A binder for this site on a bacterial DUF4258 domain-containing protein faces two chemical demands. It must satisfy the backbone hydrogen-bonding groups along an exposed strand edge, and it must cover the neighboring hydrophobic side chains without stranding the charges scattered among them.

The target sequence is: MRLLHDYQGVPIRLTDERLNHILEHPEMVGLEGVIGETLSQPETVLGSISDPDAHLYYRLYTATLVGEKYLCVVVKFGQEDAFVVTA

The starting design, a 93-residue minibinder, is: SEAFRRLMQVIMRLILEYAEEGEADFEKYLRKAREVAEDFSEETRRRIEEAIDEAEKEGVESLEEFIELGERLMRIAAGGDTEFRFVFIFVNN

Modelled complex:
Amino acid sequence: MRLLHDYQGVPIRLTDERLNHILEHPEMVGLEGVIGETLSQPETVLGSISDPDAHLYYRLYTATLVGEKYLCVVVKFGQEDAFVVTA
Amino acid sequence: SEAFRRLMQVIMRLILEYAEEGEADFEKYLRKAREVAEDFSEETRRRIEEAIDEAEKEGVESLEEFIELGERLMRIAAGGDTEFRFVFIFVNN
Repeated sequence: MRLLHDYQGVPIRLTDERLNHILEHPEMVGLEGVIGETLSQPETVLGSISDPDAHLYYRLYTATLVGEKYLCVVVKFGQEDAFVVTA
Repeated sequence: SEAFRRLMQVIMRLILEYAEEGEADFEKYLRKAREVAEDFSEETRRRIEEAIDEAEKEGVESLEEFIELGERLMRIAAGGDTEFRFVFIFVNN
């Protein structure tokens, strides 16, 4: 289990089962650090009016291997598992 | 920009609804995305609408496909040269 915190110190648990699933995609290697950075130091945080338990954190990364890349982390509280989607 | 953020929120709600319910009102959210697209440049609007039209014709039937569609729309909204990645984390507090 990995314990992350958002910019306000709210704890976010990423289970080892979901982390292992994430790392099965080669393009996702190293993303756990970037996910943590986006949650703790987001460029912008958006809420959902219709779903107050959903928060969207995003950050632009400009010097990646593919150039500019937005990472948008959506956290939904009250669910049992975390999952990650890659392109 | 406000249109960029609104499009992200529409896509987030579509994907979250599908992830929680196993289904989503696809037509409603695509209609909302078209409405938000009106606030972009004409070229960006056109590309967004073409992507929506393609998705409606092909159908979208999995969480992964909904997320891929959302990432495609956001890449168009960001100008096409910027990659976009959604990461959804569901936590039990």

All structures and binding changes here are computed by a structure prediction model, and none is measured. At the start, a binder strand pairs with the target's strand from Tyr70 to Lys76, while the binder's first helix covers the target's Leu56 and Tyr58. Each design is built on the best design so far and compared with it. Substitutions are always in the binder, and the residues they touch belong to the target.

We begin by changing glutamate 20 to arginine in the first helix. The glutamate forms a salt bridge with the target's Lys76 but lies near the like charge of Asp51. Predicted binding is about the same, and the substitution is dropped. The model cannot place this design reliably, though reversing the charge may simply trade one repulsion for another.

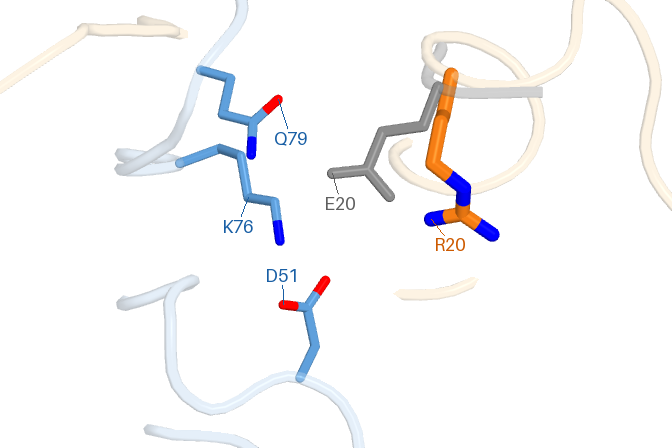
Glutamate 20 to arginine near the target's Asp51, Lys76 and Gln79, with the old side chain gray, the new one orange and target residues blue. Only one of the repeated predictions is pictured each time, with dashes for its possible hydrogen bonds; the text follows the consensus of the predictions, so the two can differ.

The next design changes glutamate 71 to threonine and arginine 75 to aspartate, both in the fourth helix. Glu71 grazes the target's Ala87, and Arg75 has no lasting partner. The result is a predicted loss, so neither stays. The pose is too uncertain to supply a reason.

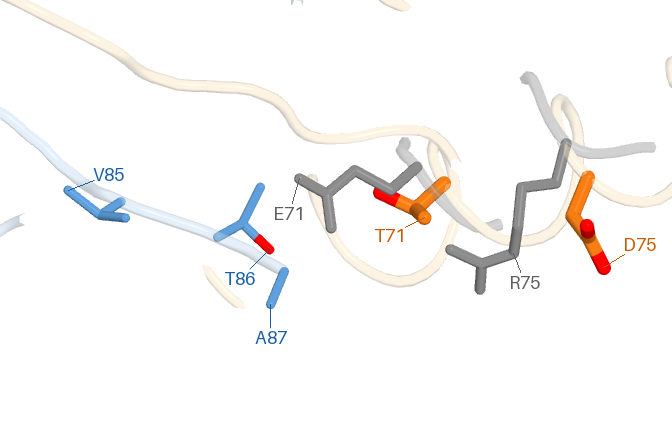
Glutamate 71 to threonine and arginine 75 to aspartate, with the target's Val85, Thr86 and Ala87.

In the same helix, leucine 63 to tyrosine is paired with alanine 78 to serine. The old residues brush the target's Phe83 and Tyr70, respectively. The prediction hardly moves, and both are set aside. Again the pose is unreliable, so we cannot tell what the added hydroxyls do.

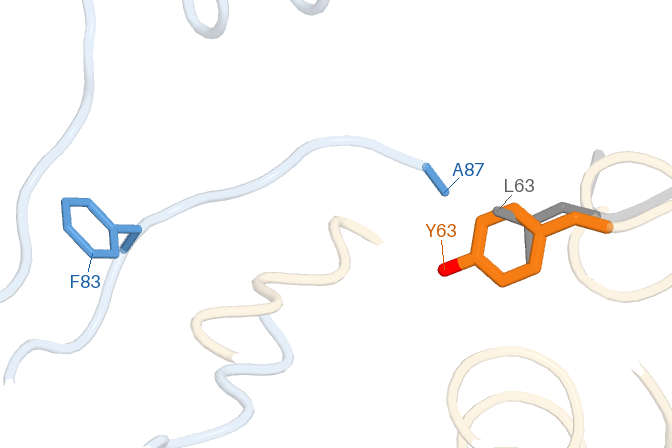
Leucine 63 to tyrosine and alanine 78 to serine, with the target's Phe83 and Ala87.

Aspartate 81 to phenylalanine alters a loop residue that makes no consistent contact. Predicted binding holds level, and the aspartate stays. The ring finds no partner either, and a hydrophobic group presumably offers little unless it is buried.

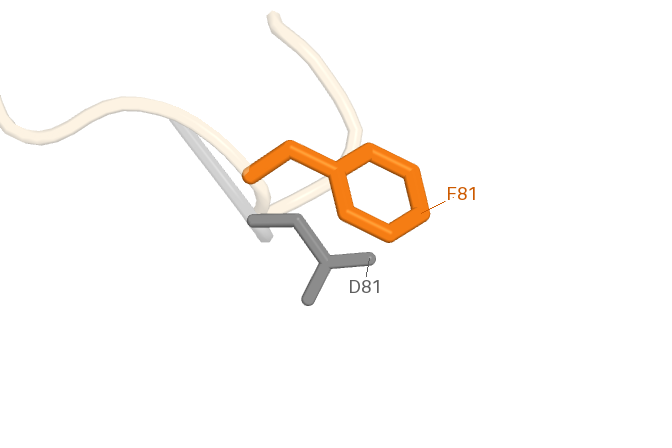
Aspartate 81 to phenylalanine, with the old binder overlaid on the new pose and no target residue near enough to draw.

Arginine 5 to alanine shortens a first-helix residue that skims the target's Tyr58. There is no clear predicted change, and it is not retained. Alanine rests against the target's Leu46, apparently too small a contact to matter.

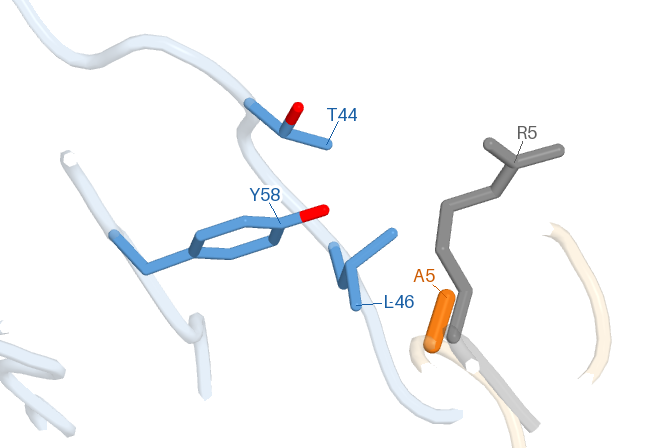
Arginine 5 to alanine, with the target's Thr44, Leu46 and Tyr58.

Now take glutamate 68 to arginine with valine 91 to isoleucine. Glu68, in the fourth helix, has no regular partner. Val91, in the strand, touches the target's Val75 and Phe77, and its backbone bonds to Lys76 and Gly78. The design brings a large predicted gain and becomes the best so far. Arg68 reaches the target's Ala87, while Ile91 settles among Ile12, Val73, Val75 and Ala82. Its backbone now bonds to Val74 and Lys76, suggesting that the strand has slid by two residues. Better burial in this alignment is a plausible cause, but the two substitutions cannot be credited separately.

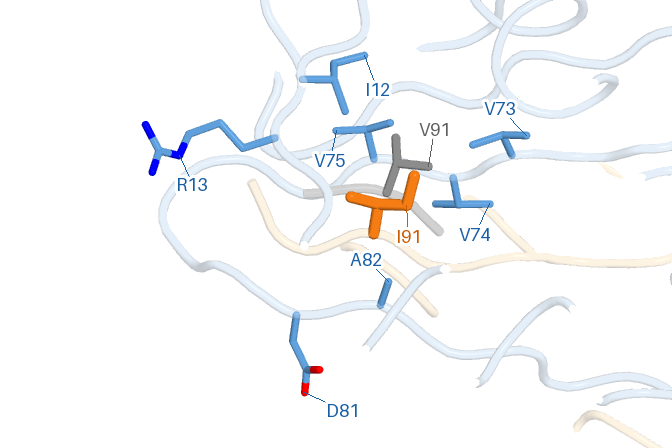
Valine 91 to isoleucine, with the old binder overlaid on the new pose, among the target's Ile12, Val73, Val75 and Ala82.

Alanine 19 to asparagine comes with isoleucine 91 to tyrosine. Ala19, in the first helix, lightly touches the target's Val74 and Lys76, and Ile91 occupies the hydrophobic cluster just described. A large predicted loss follows, and both are discarded. The pose shifts: Asn19 grazes the target's Val85, while Tyr91 meets Ile12 and Arg13 and returns to the earlier backbone pairing. The ring may be too bulky for the cluster, though the asparagine could also contribute.

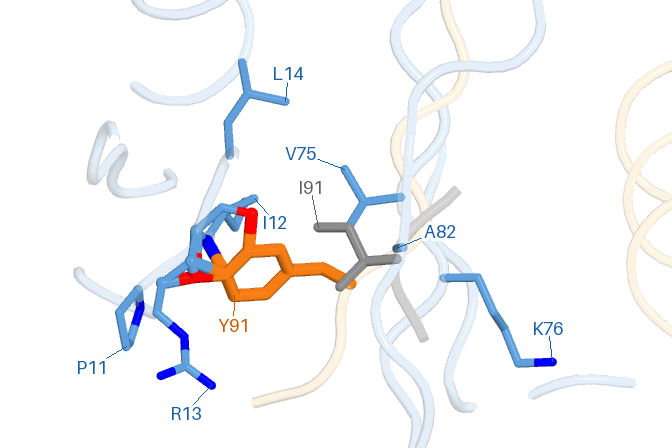
Isoleucine 91 to tyrosine, with the target's Ile12, Arg13, Val75 and Lys76.

Consider glutamate 64 to alanine and asparagine 93 to leucine. Glu64, in the fourth helix, brushes the target's Thr86. The terminal Asn93 hydrogen-bonds to the backbone of the target's Pro11 and Arg13 and touches Ile12 and Phe77. Predicted binding is essentially unchanged, so neither is kept. Ala64 remains peripheral, while leucine gives up the bonds to Pro11 and Arg13 and adds contact with Val75, perhaps an even exchange.

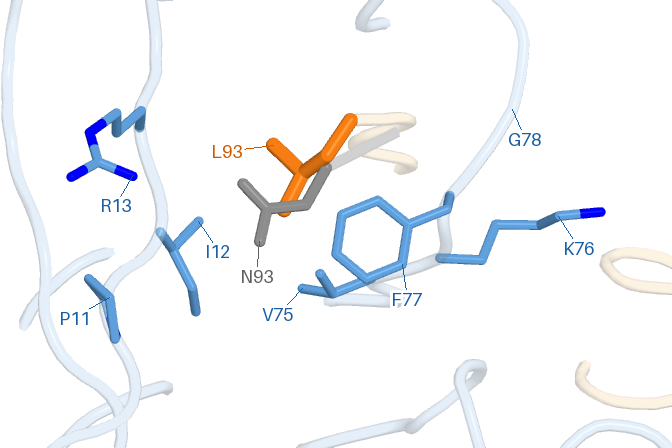
Asparagine 93 to leucine, with the target's Pro11, Ile12, Arg13, Val75 and Phe77.

Glutamate 83 to lysine reverses a loop charge at the fringe of the target's Val66 and Glu68. This gives a predicted gain and is carried forward. The lysine only grazes the target's Glu68, so relief of repulsion between acids is a likelier explanation than a salt bridge.

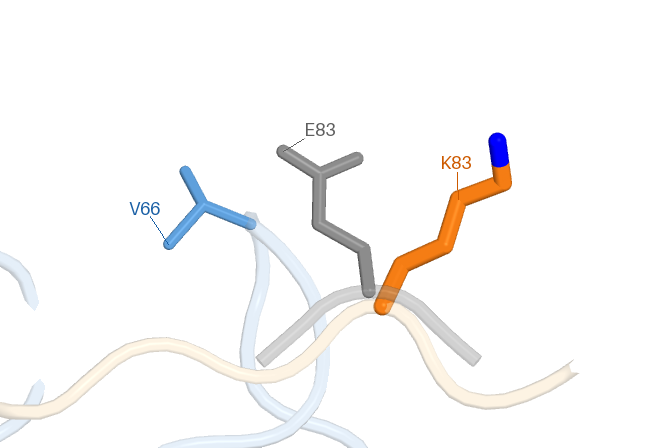
Glutamate 83 to lysine, near the target's Val66.

Next come arginine 13 to glutamate and asparagine 92 to arginine. Arg13, in the first helix, lies against the target's Leu46 and bonds to the backbone of Gly47. Asn92, near the strand's end, touches Gln79, Asp81 and Ala82. The predicted loss is large, and the pair is rejected. Arg92 makes new hydrogen bonds along the target's Gln79 to Asp81, but Glu13 loses its hold on the target. Glutamate cannot donate the hydrogen bond that arginine did, which may be part of the cost.

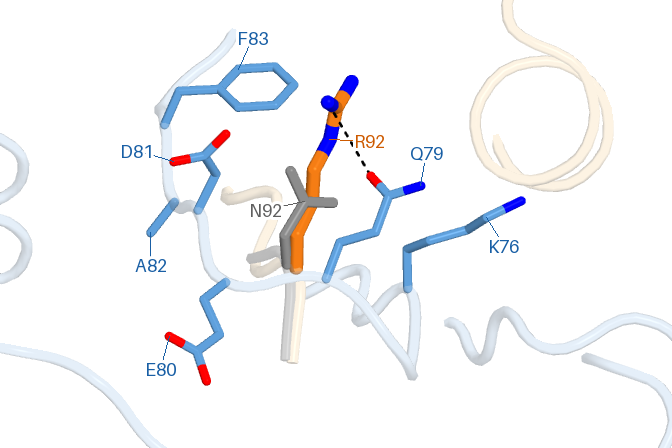
Asparagine 92 to arginine, with the target's Lys76, Gln79, Glu80 and Asp81.

Valine 87 to isoleucine enlarges a strand residue touching the target's Glu27, Lys69 and Leu71. It produces a predicted loss, and valine remains. Isoleucine reaches the target's Met28 but leaves Leu71, and several helix contacts rearrange. The extra carbon may fit awkwardly in this particular setting.

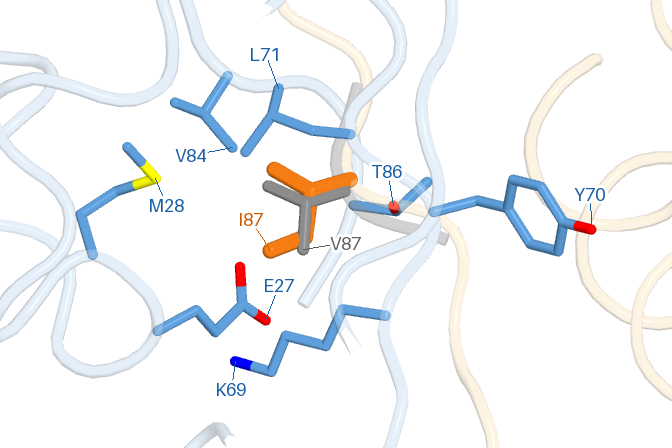
Valine 87 to isoleucine, with the target's Glu27, Met28, Lys69 and Leu71.

Another design combines glutamate 20 to valine with arginine 85 to serine. Glu20 now touches the target's Ala54 and is still near Asp51, while Arg85, in the strand, forms a salt bridge with Glu27. Both are adopted after a predicted gain. Val20 rests against the target's Asp51, Ser85 keeps the backbone pairing, and the binder's Glu17 gains a hydrogen bond to the target's Ser48. Removing the repulsion may outweigh the lost salt bridge, although neither substitution is tested alone.

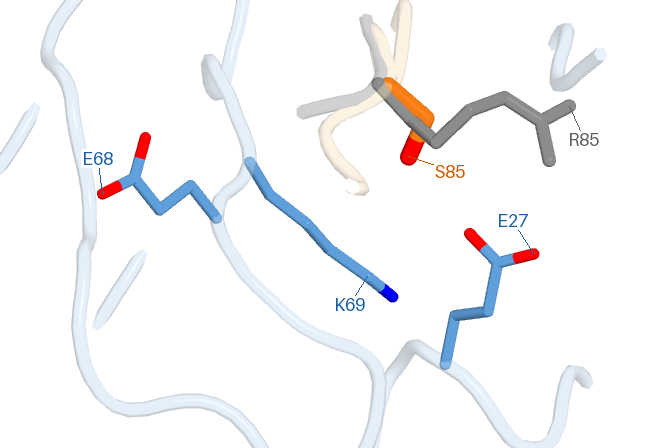
Arginine 85 to serine, with the target's Glu27, Glu68 and Lys69.

Glutamate 64 to arginine is now tried with valine 87 to isoleucine. Glu64 has no persistent contact, and Val87 touches the target's Lys69 and Leu71. We see a predicted gain, and both join the best design so far. Arg64 shows no firm partner, but Ile87 keeps both contacts and adds the target's Glu27 and Met28. Since isoleucine alone gave a predicted loss earlier, the difference may come from Arg64 or from the changed background, perhaps the room left by the smaller Ser85.

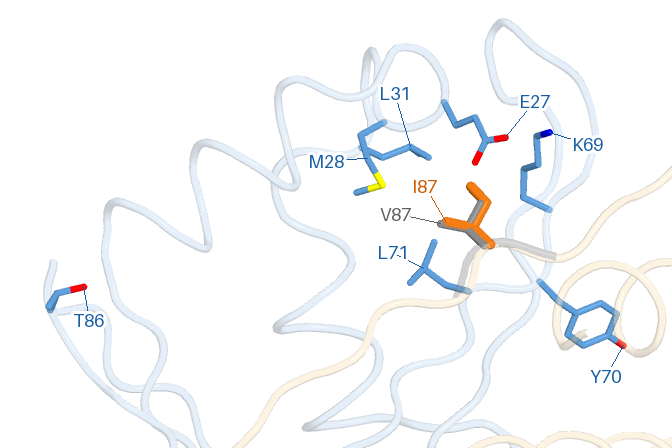
Valine 87 to isoleucine, among the target's Glu27, Met28, Lys69 and Leu71.

Methionine 8 to tryptophan accompanies asparagine 92 to methionine. Met8, in the first helix, lies against the target's Tyr58 and Tyr70, while Asn92 here only skims Arg13 and Lys76. The design suffers a large predicted loss and is abandoned. Trp8 adds a hydrogen bond to the target's Tyr58 and Met92 spreads over Lys76 and Gln79 to Asp81, yet the binder's Phe84 and Phe86 lose contacts. The bulky indole may disturb these neighbors, but both designs that lengthen residue 92 also fare badly.

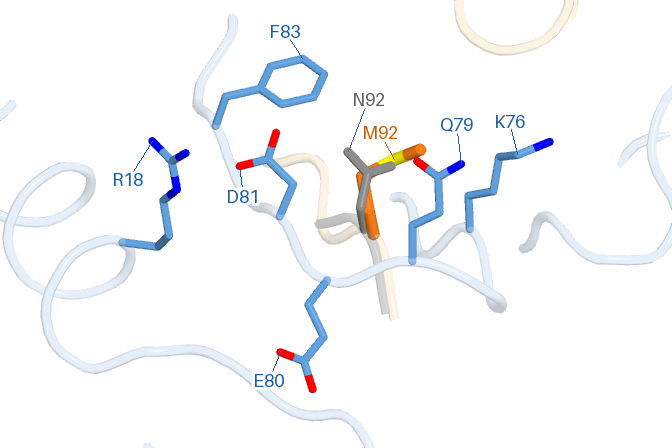
Asparagine 92 to methionine, with the target's Lys76, Gln79, Glu80 and Asp81.

Turn to glutamine 9 to glutamate and isoleucine 87 to serine. Gln9, in the first helix, touches the target's Leu46, and Ile87 spans Glu27, Met28, Lys69 and Leu71. The outcome is a predicted loss, so both revert. Glu9 preserves its contact, but serine retains only Lys69 among those partners. Its new hydrogen bond there probably cannot repay the lost hydrophobic packing.

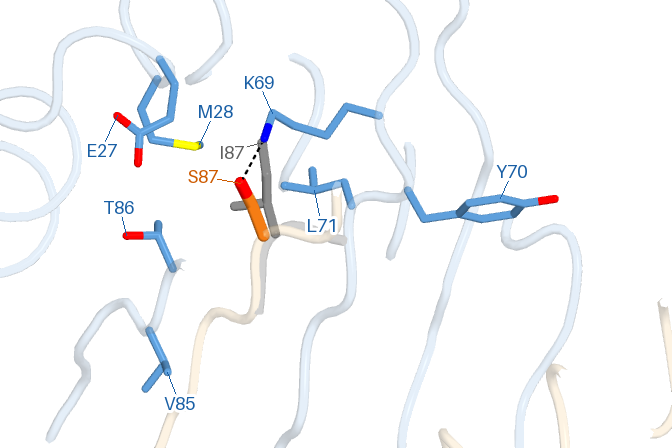
Isoleucine 87 to serine, with the target's Glu27, Met28, Lys69 and Leu71.

Isoleucine 89 to tyrosine is combined with asparagine 93 to glycine. Ile89 points from the strand toward the target's Ile22, Met28 and Ile35, while Asn93 still bonds to Pro11 and Arg13. With a large predicted loss, neither survives. Tyrosine adds contacts with the target's Leu71 and Val73, but the binder's Phe86 and Phe88 each lose one, and glycine keeps only a backbone bond to Lys76. Crowding at 89 or the missing side chain at 93 could be responsible.

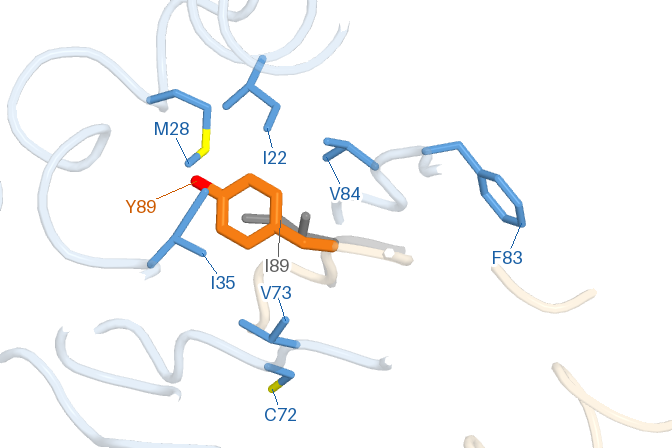
Isoleucine 89 to tyrosine, with the target's Ile22, Met28, Ile35 and Val73.

On the strand's other face, we change phenylalanine 88 to histidine and phenylalanine 90 to leucine. Phe88 covers the target's Cys72 and Val74, and Phe90 also touches Val74. This causes a large predicted loss, and the phenylalanines stay. His88 turns toward the target's Val85, Thr86 and Ala87, while Leu90 meets Val74, Lys76 and Phe83. The smaller, more polar pair probably seals this hydrophobic surface less well.

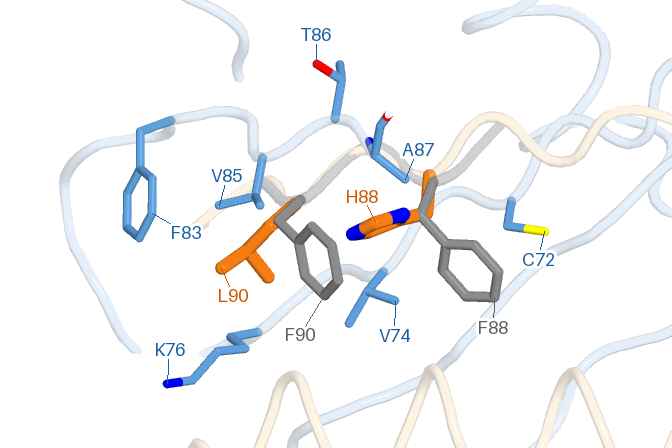
Phenylalanine 88 to histidine and phenylalanine 90 to leucine, with the target's Cys72, Val74, Phe83 and Val85.

Phenylalanine 26 to tyrosine is paired with threonine 82 to serine. Phe26, in the second helix, has no stable contact, and the loop residue Thr82 brushes the target's Glu68. The pair yields a predicted gain and is kept. Neither acquires a partner, so their own contacts do not explain it, although the binder's Ile15 and Leu16 find new packing against the target.

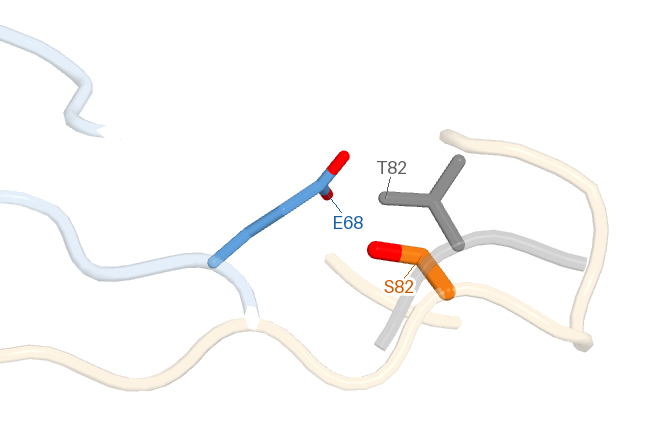
Threonine 82 to serine, beside the target's Glu68.

This last design is the best overall, with a confidently modelled interface and a large predicted gain over the start. It carries Val20, Tyr26, Arg64, Arg68, Ser82, Lys83, Ser85, Ile87 and Ile91.

Its sequence is: SEAFRRLMQVIMRLILEYAVEGEADYEKYLRKAREVAEDFSEETRRRIEEAIDEAEKEGVESLREFIRLGERLMRIAAGGDSKFSFIFIFINN

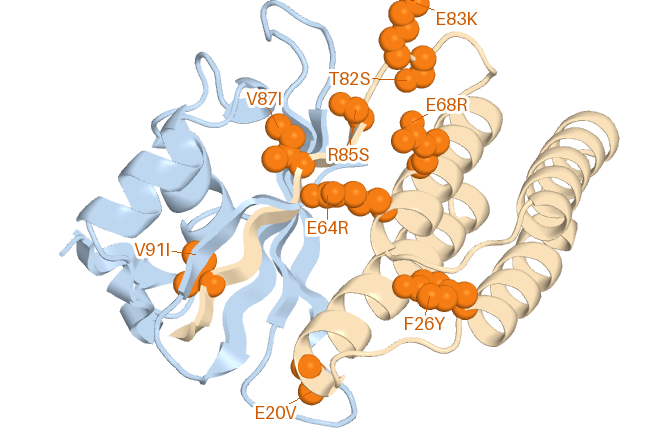
The final complex, with the target pale blue, the binder pale orange and side chains that differ from the start shown as orange spheres.

For this target, the predictions favor a binder strand, residues 85 to 93, paired along the target's Glu68 to Lys76. One face prefers branched aliphatic side chains: Ile87 against the target's Met28 and Leu71 when the surrounding sequence suits it, Ile89 against Ile22 and Ile35, and Ile91 against Ile12 and Val73. The other face favors phenylalanines at 88 and 90 over the target's Cys72, Val74 and Phe83. Asparagines at 92 and 93 provide hydrogen bonds at the tip, though leucine appears tolerable at 93.

The binder's first helix completes the modelled interface, with Met8, Met12 and Leu16 covering the target's Leu46, Leu56 and Tyr58, and Arg13 and Glu17 bonding to the stretch from Gly47 to Ser50. The favored designs remove binder acids near the target's Asp51 and Glu68 and place arginines near its Ala87. They avoid bulky rings at binder positions 8, 89 and 91, long side chains at 92, an acid at 13 and serine at 87, although each of these cautions rests on paired substitutions.